Biochemist: The target is an EndoU domain-containing protein from Azospirillum agricola, possibly just one domain of it: MPLASGTSVRDGTATPLPADIASFFRGIPLTPALGHHIQHAEVRGEGNRLVGFHHAPNGVVPRDITTVSREAPDRNGVYRIVYTHASAPGAGSKGTTMFPDRMSHQEIMNAVRHALDNPTHWNGTSYFEGPSGHGFTIGGHIRDGVIGTAFPISETPFKT

The starting design is a 75-residue minibinder: MEYESYLAFVRFKHGLEFYADSIKEMERNKDWLKEELRKIELTPEVRKEIEDILSKLGEDFDKVKKEIKEVMKQQ

Structure prediction before any mutation:
């Protein structure tokens, strides 16, 4: 795909991968563990890493999370935050990209299914992208035939 | 930041986190691996295969880190 494909990722309009590659993703199940990863920060690496936390339904964050900064949502409602977690003081702060607050958990899982069913990028091993069906692109990682992470990709690059 | 650079960072960051998670999973399992090793009859063939895997394990991880750091230095 030419370098202009960044615009199509930005707009959620990238071209689907060939059917034989795409069919590989149709069999990948969604699991409760993925849902937990999206809704909660998870402590990894013996307390020194935070992973996950991509959704705050109706703007409500878990009690153990402190939002250090929050960027304005893009036109699709996707935004970035920096947060800390009370149970992982050694992990410091972490940036994460958030699904729109207005989406329900089920709508997010349906969007992840849509991206898996319509993949537009595959790095050959673990990382994929696909359209959410809501105007933004979802990225994620697959390990051992199971999707373990999913996050929205913002239309807004970092500011200088 | 240009959008293509931002997209590359998103992909790179998540790839690094995925790789780091794989290394940490192996560290977490070291005690279990030691227990399983104690159950093995170490014939010369089995010993050689285990030693070959071990000798490449650290080299592979060090090589990846070194190559990433070298790319960063060129910036």
């Amino acid at each position: 795909m030419p370098l202009a494909s960044g615009t199509s990722v930005r707009d959620g309009t990238a071209t689907p991968l060939p059917a034989d590659i795409a069919s590989f993703f149709r069999g990948i199940p969604l699991t409760p563990a993925l849902g937990h990863h999206i809704q909660h920060a998870e402590v990894r690496g013996e307390g020194n890493r935070l992973v996950g936390f991509h959704h705050a339904p109706n703007g409500v964050v878990p009690r153990d999370i402190t939002t250090v900064s929050r960027e304005a949502p893009d036109r699709n409602g996707v935004y970035r935050i920096v947060y800390t977690h009370a149970s992982a003081p050694g992990a410091g702060s972490k940036g994460t990209t958030m699904f729109p607050d207005r989406m329900s958990h089920q709508e997010i899982m349906n969007a992840v299914r849509h991206a898996l069913d319509n993949p537009t990028h595959w790095n050959g091993t673990s990382y994929f992208e696909g359209p959410s069906g809501h105007g933004f692109t979802i990225g994620g990682h697959i390990r051992d035939g199971v999707i373990g992470t999913a996050f929205p990709i913002s239309e807004t690059p970092f500011k200088t | 930041m240009e959008y293509e650079s931002y997209l590359a960072f998103v992909r790179f960051k998540h790839g690094l986190e995925f790789y780091a998670d794989s290394i940490k999973e192996m560290e977490r399992n070291k005690d279990w691996l030691k227990e399983e090793l104690r159950k093995i009859e170490l014939t010369p063939e089995v010993r050689k295969e285990i030693e070959d895997i071990l000798s490449k394990l650290g080299e592979d991880f060090d090589k990846v880190k070194k190559e990433i750091k070298e790319v960063m230095k060129q910036q």

How does it sit on the target?

Structural biologist: It has no reliable placement. All the structures and binding effects we discuss are predictions, not measurements. Mutations are always in the binder, and each mutant is compared with the parent, the best design so far.

Biochemist: What do L7K and V10Q do in helix 1?

Structural biologist: Neither original residue has contacts to assign. The mutant is inferior by the score and also lacks a settled pose, so contacts cannot explain the difference.

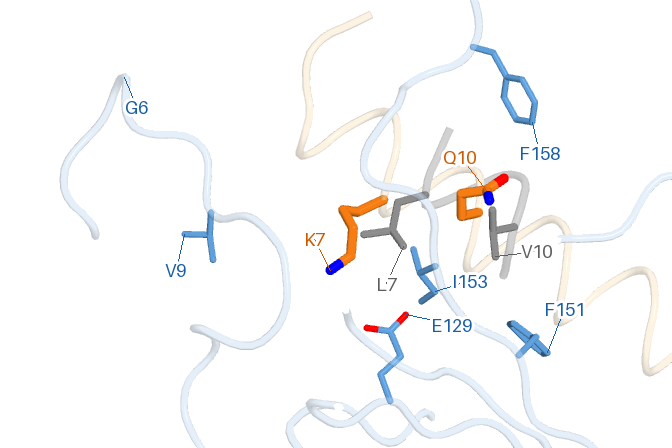
L7K and V10Q near target F151 and I153, with old side chains gray, new ones orange and target residues blue. Each close-up shows one of several predicted models, with close polar atoms joined by dashes; the text follows the consensus of the predictions, so the two can differ.

Biochemist: What about R11I and F18L in helix 1, with R28Q in helix 2?

Structural biologist: Again, the originals have no defined partners. Predicted affinity is higher, and this becomes the parent. A pose emerges: I11 rests against target Y127 and makes a backbone hydrogen bond to target H141, while L18 meets target H141, R143 and G148. Q28 has no lasting contact. The nonpolar packing may help seat helix 1, but no single mutation can take the credit.

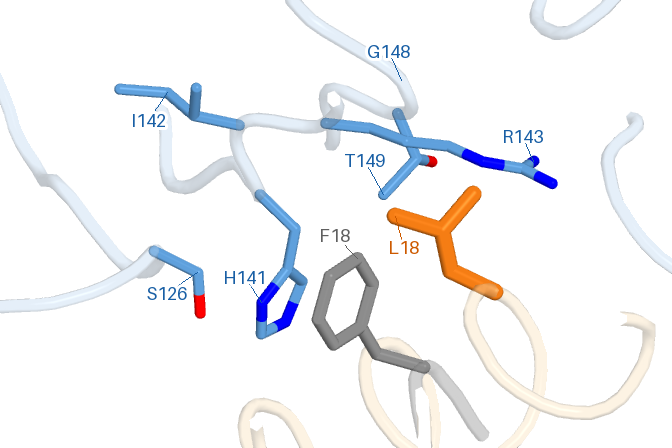
F18L beside target H141, R143 and G148.

Biochemist: And K13H with L57D?

Structural biologist: K13 hydrogen-bonds to the backbone of target G95; L57, in a loop, has no regular partner. This mutant is far inferior by the score and has no dependable pose. Histidine may be too short to replace lysine's bond.

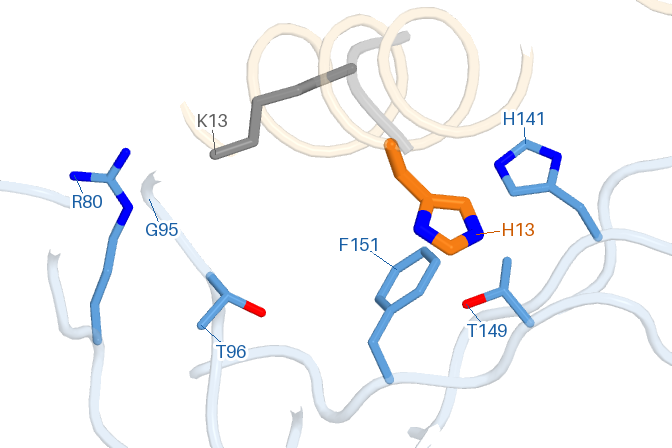
K13H laid onto the parent's pose, near target G95.

Biochemist: How do E17H and A20Q fare?

Structural biologist: E17 touches target V51 and forms a salt bridge with target K94, while A20 grazes target R49. Predicted affinity is much lower, and the placement becomes uncertain. Losing the negative charge opposite the lysine is a plausible cause.

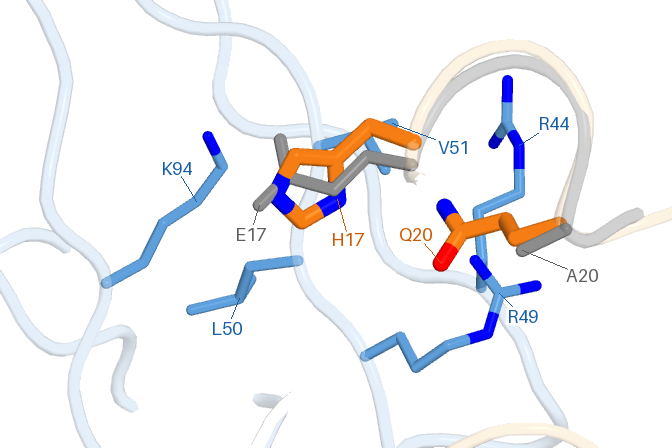
E17H and A20Q on the parent's pose, near target R49 and K94.

Biochemist: Suppose we combine Y3R and W32F?

Structural biologist: Y3 hydrogen-bonds to target S154's backbone and leans on target P157. W32, in helix 2, bonds to target T125 and S126 and lies against target Y127 and H141. By the score, the pair is far inferior, with no clear pose. Lost ring packing or hydrogen bonds could be responsible.

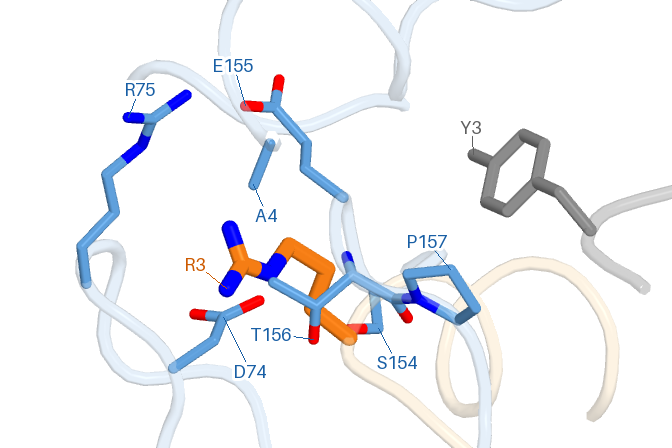
Y3R on the parent's pose, near target S154 and P157.

Biochemist: What happens with L18H, E25R and E49D?

Structural biologist: L18 occupies the patch around target H141, E25 pairs with target R143 near target D144, and E49 brushes target G95. Predicted affinity is far lower, and no pose is trustworthy. E25R puts a positive charge opposite an arginine, which may hurt, as may the more polar side chain at 18.

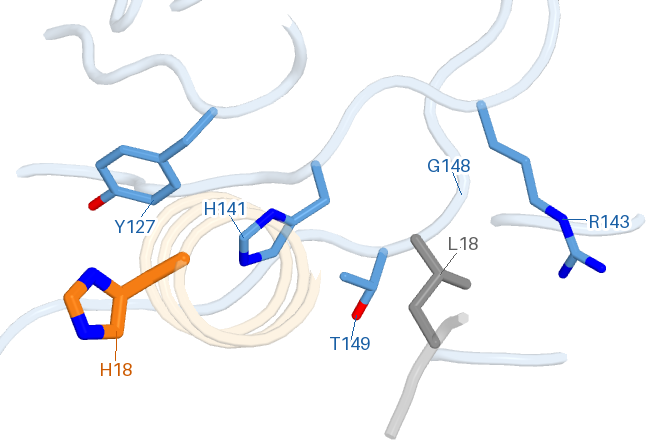
L18H on the parent's pose, near target H141 and R143.

Biochemist: And Y6I with E17W?

Structural biologist: Y6 lies against target F158, and E17 bridges to target K94. The result is far inferior by the score, without a reliable placement. Giving up both an aromatic contact and a charge pair probably costs too much.

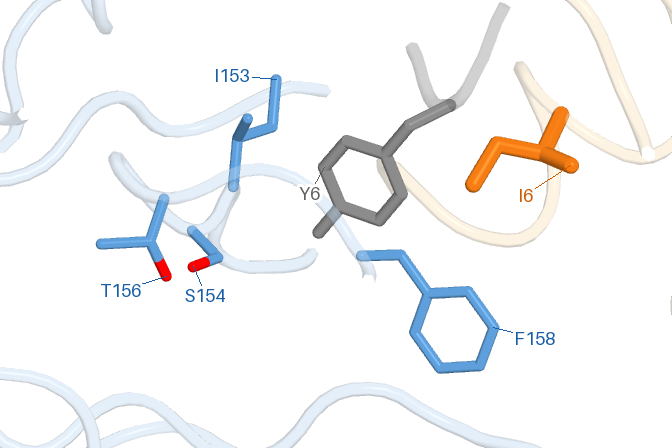
Y6I on the parent's pose, near target F158.

Biochemist: What of K13R, E17Y and D21E, all on helix 1?

Structural biologist: K13 and E17 hold target G95 and K94, while D21 forms salt bridges with target R44 and R49. Predicted affinity is much lower, with the pose unresolved. Two mutations preserve charge but lengthen the side chain, and E17Y removes a charge, so either geometry or electrostatics might suffer.

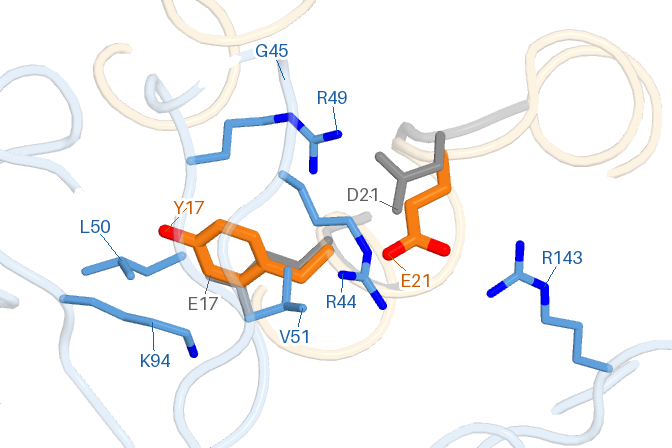
E17Y and D21E on the parent's pose, near target R44, R49 and K94.

Biochemist: How about I11W, W32K and K56N?

Structural biologist: I11 and W32 both touch target Y127. K56, in helix 3, lies along target N48, R49 and A91, bonding to the alanine's backbone. The score puts this mutant far below the parent, and it cannot be placed with confidence. Added bulk and a lost ring may disrupt packing around target Y127.

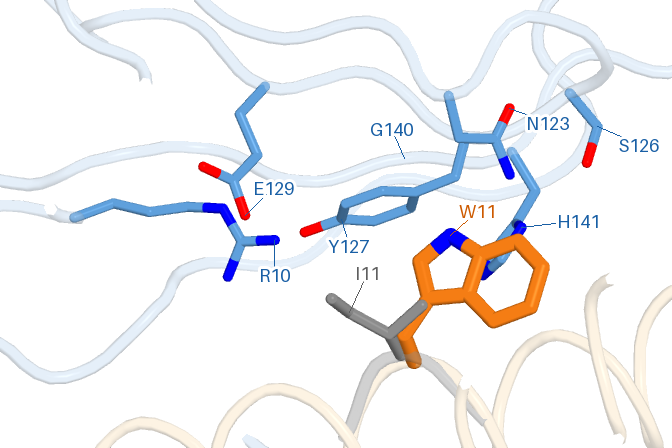
I11W on the parent's pose, near target Y127 and E129.

Biochemist: What do L18F and E49V give?

Structural biologist: L18 contacts target H141, R143 and G148; E49, in helix 3, only skims target G95. Predicted affinity is much higher, making this the parent. The restored F18 keeps those partners, reaches target T149 and adds a backbone hydrogen bond to target R143. V49 has no stable contact. Elsewhere, Y19 gains target H141 and N29 bonds to target T125, though I11 loses its backbone bond. The ring probably fills the patch more fully, but E49V may contribute.

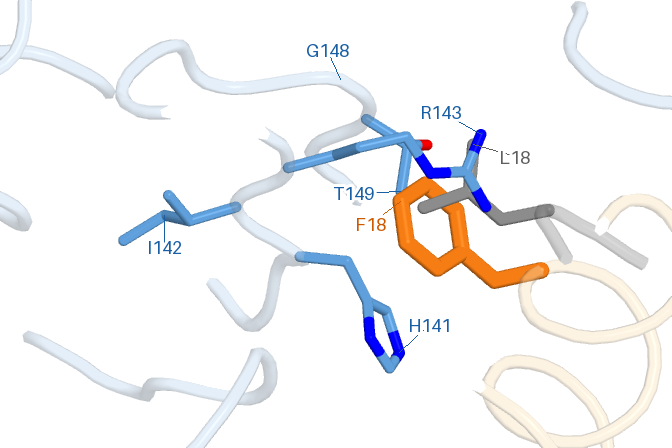
L18F among target H141, R143, G148 and T149.

Biochemist: And H14N with D21E?

Structural biologist: H14 rests on target F151, and D21 pairs with target R44 and R49. The mutant is far inferior by the score and loses its defined pose. Glutamate's extra length may fit the arginines poorly, though the two effects cannot be separated.

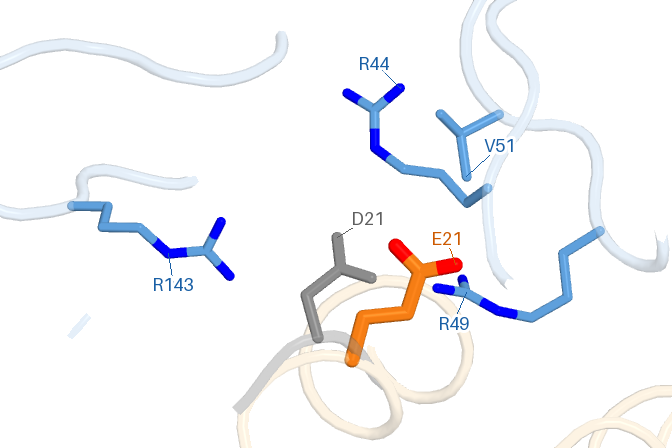
D21E on the parent's pose, near target R44 and R49.

Biochemist: What if D21E comes with M1Q and F18A?

Structural biologist: M1 touches target F158, F18 covers its patch, and D21 holds both arginines. Predicted affinity is far lower, although a pose survives. Q1 disengages, A18 retains only packing with target H141 and the backbone bond, and E21 bridges only to target R49. The thinner interface likely explains the drop.

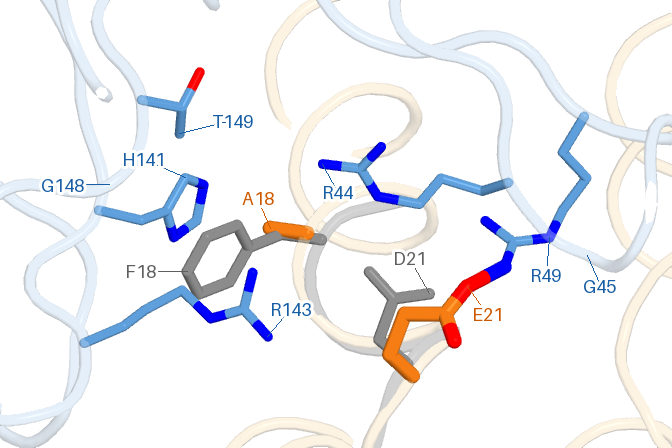
F18A and D21E near target R49, H141 and R143.

Biochemist: How does E17Y do alongside E45D?

Structural biologist: E17 pairs with target K94, and E45, in helix 3, touches target T160. This one is far inferior by the score, with no convincing placement. Suspicion again falls on the missing salt bridge, though E17Y is not isolated.

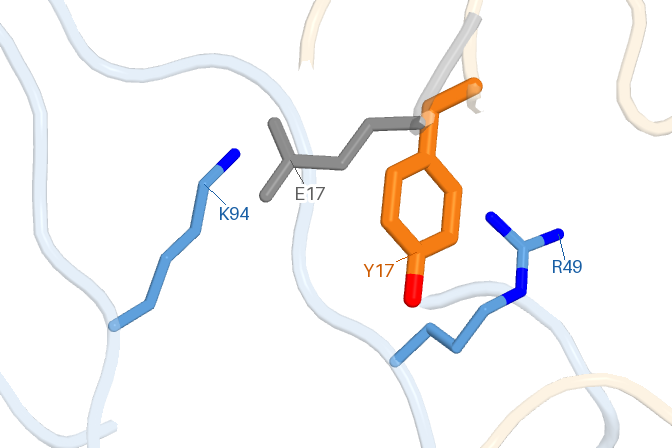
E17Y on the parent's pose, near target R49 and K94.

Biochemist: And H14V, E17Q and A20Y?

Structural biologist: The originals contact target F151, K94 and R49, respectively. Predicted affinity is much lower, and the pose is uncertain. Glutamine has glutamate's shape without its charge, and tyrosine may crowd the space alanine occupies.

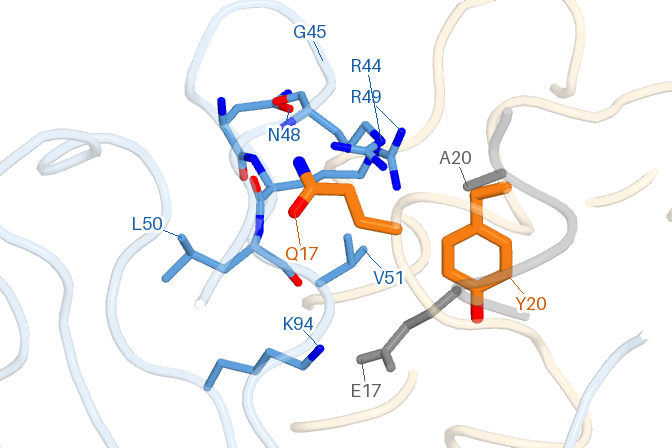
E17Q and A20Y on the parent's pose, near target R49 and K94.

Biochemist: What comes of I11R, Q28E and E59P?

Structural biologist: I11 leans on target Y127; neither Q28 nor E59, in helix 4, has a steady partner. The mutant is superior by the score and becomes the parent. The restored R11 lies along target H121 and Y127 and forms a salt bridge with target E129, so arginine seems to supply both packing and charge. E28 and P59 make no persistent contact but could act indirectly. Meanwhile, Y6 takes over Y3's bond to target S154.

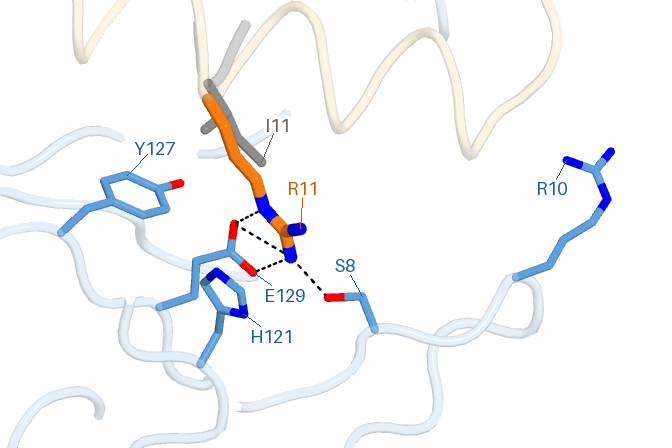
I11R beside target H121, Y127 and E129.

Biochemist: What about E4Q and Y19H?

Structural biologist: E4 grazes target R10, while Y19 hydrogen-bonds to target N123 and S126 and touches target H141. Predicted affinity is about the same, so the parent stays. Q4 has no regular contact, and H19 keeps the bond to target S126, which may be enough here.

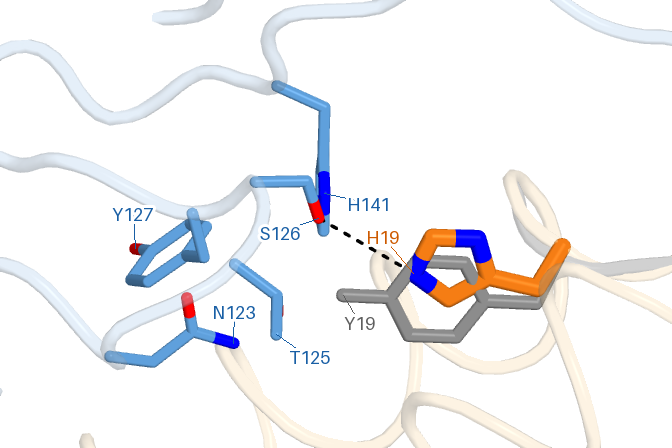
Y19H near target N123, S126 and H141.

Biochemist: And D21G with W32F?

Structural biologist: D21 now bridges to target R49 and R143, and W32 sits against target N123 and Y127. The score is essentially level, and the parent is kept. F32 preserves that packing, suggesting a smaller ring suffices. G21 hardly reaches target R49, but new contacts from Y3 to target S154, E155 and P157 may offset the lost bridges.

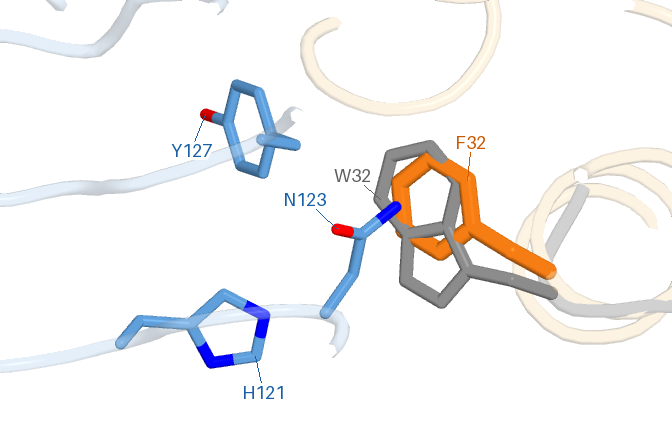
W32F beside target N123 and Y127.

Biochemist: How do Y3T and R11W compare?

Structural biologist: Y3 touches target R10, and R11 engages target H121, Y127 and E129. Predicted affinity is far lower. T3 loses contact, while W11 packs broadly, reaching target R10, but offers target E129 a hydrogen bond in place of a salt bridge. The lost charge or the lost tyrosine may outweigh that extra packing.

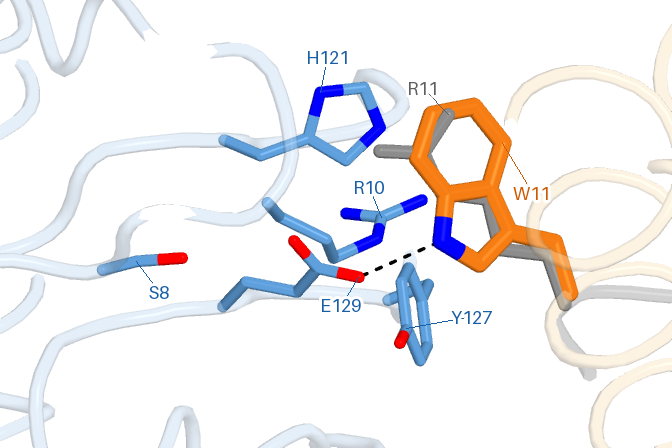
R11W among target R10, H121, Y127 and E129.

Biochemist: What do F12L, H14N and L57M do?

Structural biologist: Of these, only H14 has a steady partner, target F151. Predicted affinity is practically unchanged, and the parent stands. N14 still touches that ring, while L12 and M57 stay off the interface. This tolerance suggests D21E was the larger problem in its earlier pairing with H14N, although the parent differs.

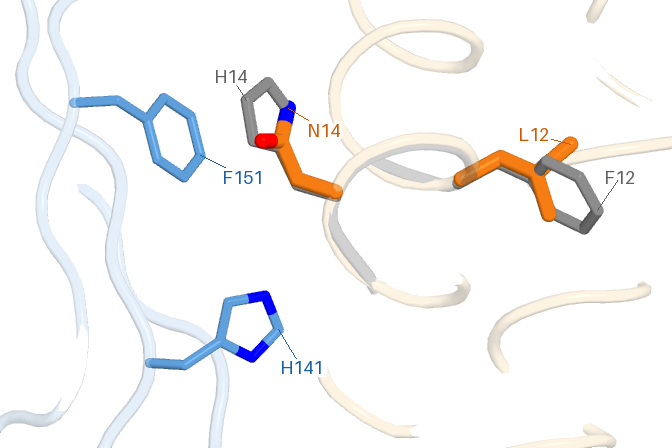
H14N and F12L with target H141 and F151.

Biochemist: Which design is best overall?

Structural biologist: The one obtained with I11R, Q28E and E59P: MEYESYLAFVRFKHGLEFYADSIKEMEENKDWLKEELRKIELTPEVRKVIEDILSKLGPDFDKVKKEIKEVMKQQ

It is far superior to the start by the score, with a confidently predicted interface. Yet positions 11 and 18 have reverted, leaving only R28E, E49V and E59P as net mutations. None contacts the target steadily, so direct contacts do not explain the gain; an effect on the binder's fold is possible.

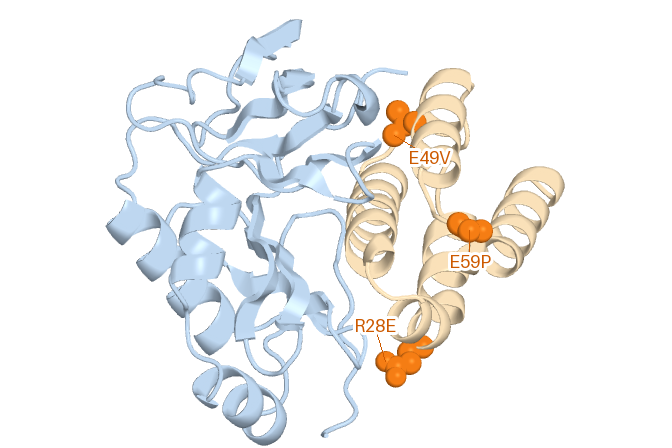
The final complex, with the target pale blue, the binder pale orange and side chains that differ from the start as orange spheres.

Biochemist: So what does this target want from a binder?

Structural biologist: The predictions favor an interface carried mainly by helix 1: phenylalanine at 18 against target H141, R143, G148 and T149, arginine at 11 by target Y127 and E129, glutamate at 17 opposite target K94, and tyrosines at 3 and 6 by target R10 and F158. Support comes from an acid at 25 facing target R143, an aromatic ring at 32 on target Y127, and lysine at 56 beside target N48 and A91.

They tolerate asparagine at 14, histidine at 19, and glycine at 21 together with phenylalanine at 32. They disfavor removing the charge at 17, reversing it at 25, lengthening 21 to glutamate, and placing alanine or histidine at 18 or tryptophan at 11. Since the mutations all come in combinations, each preference remains an inference.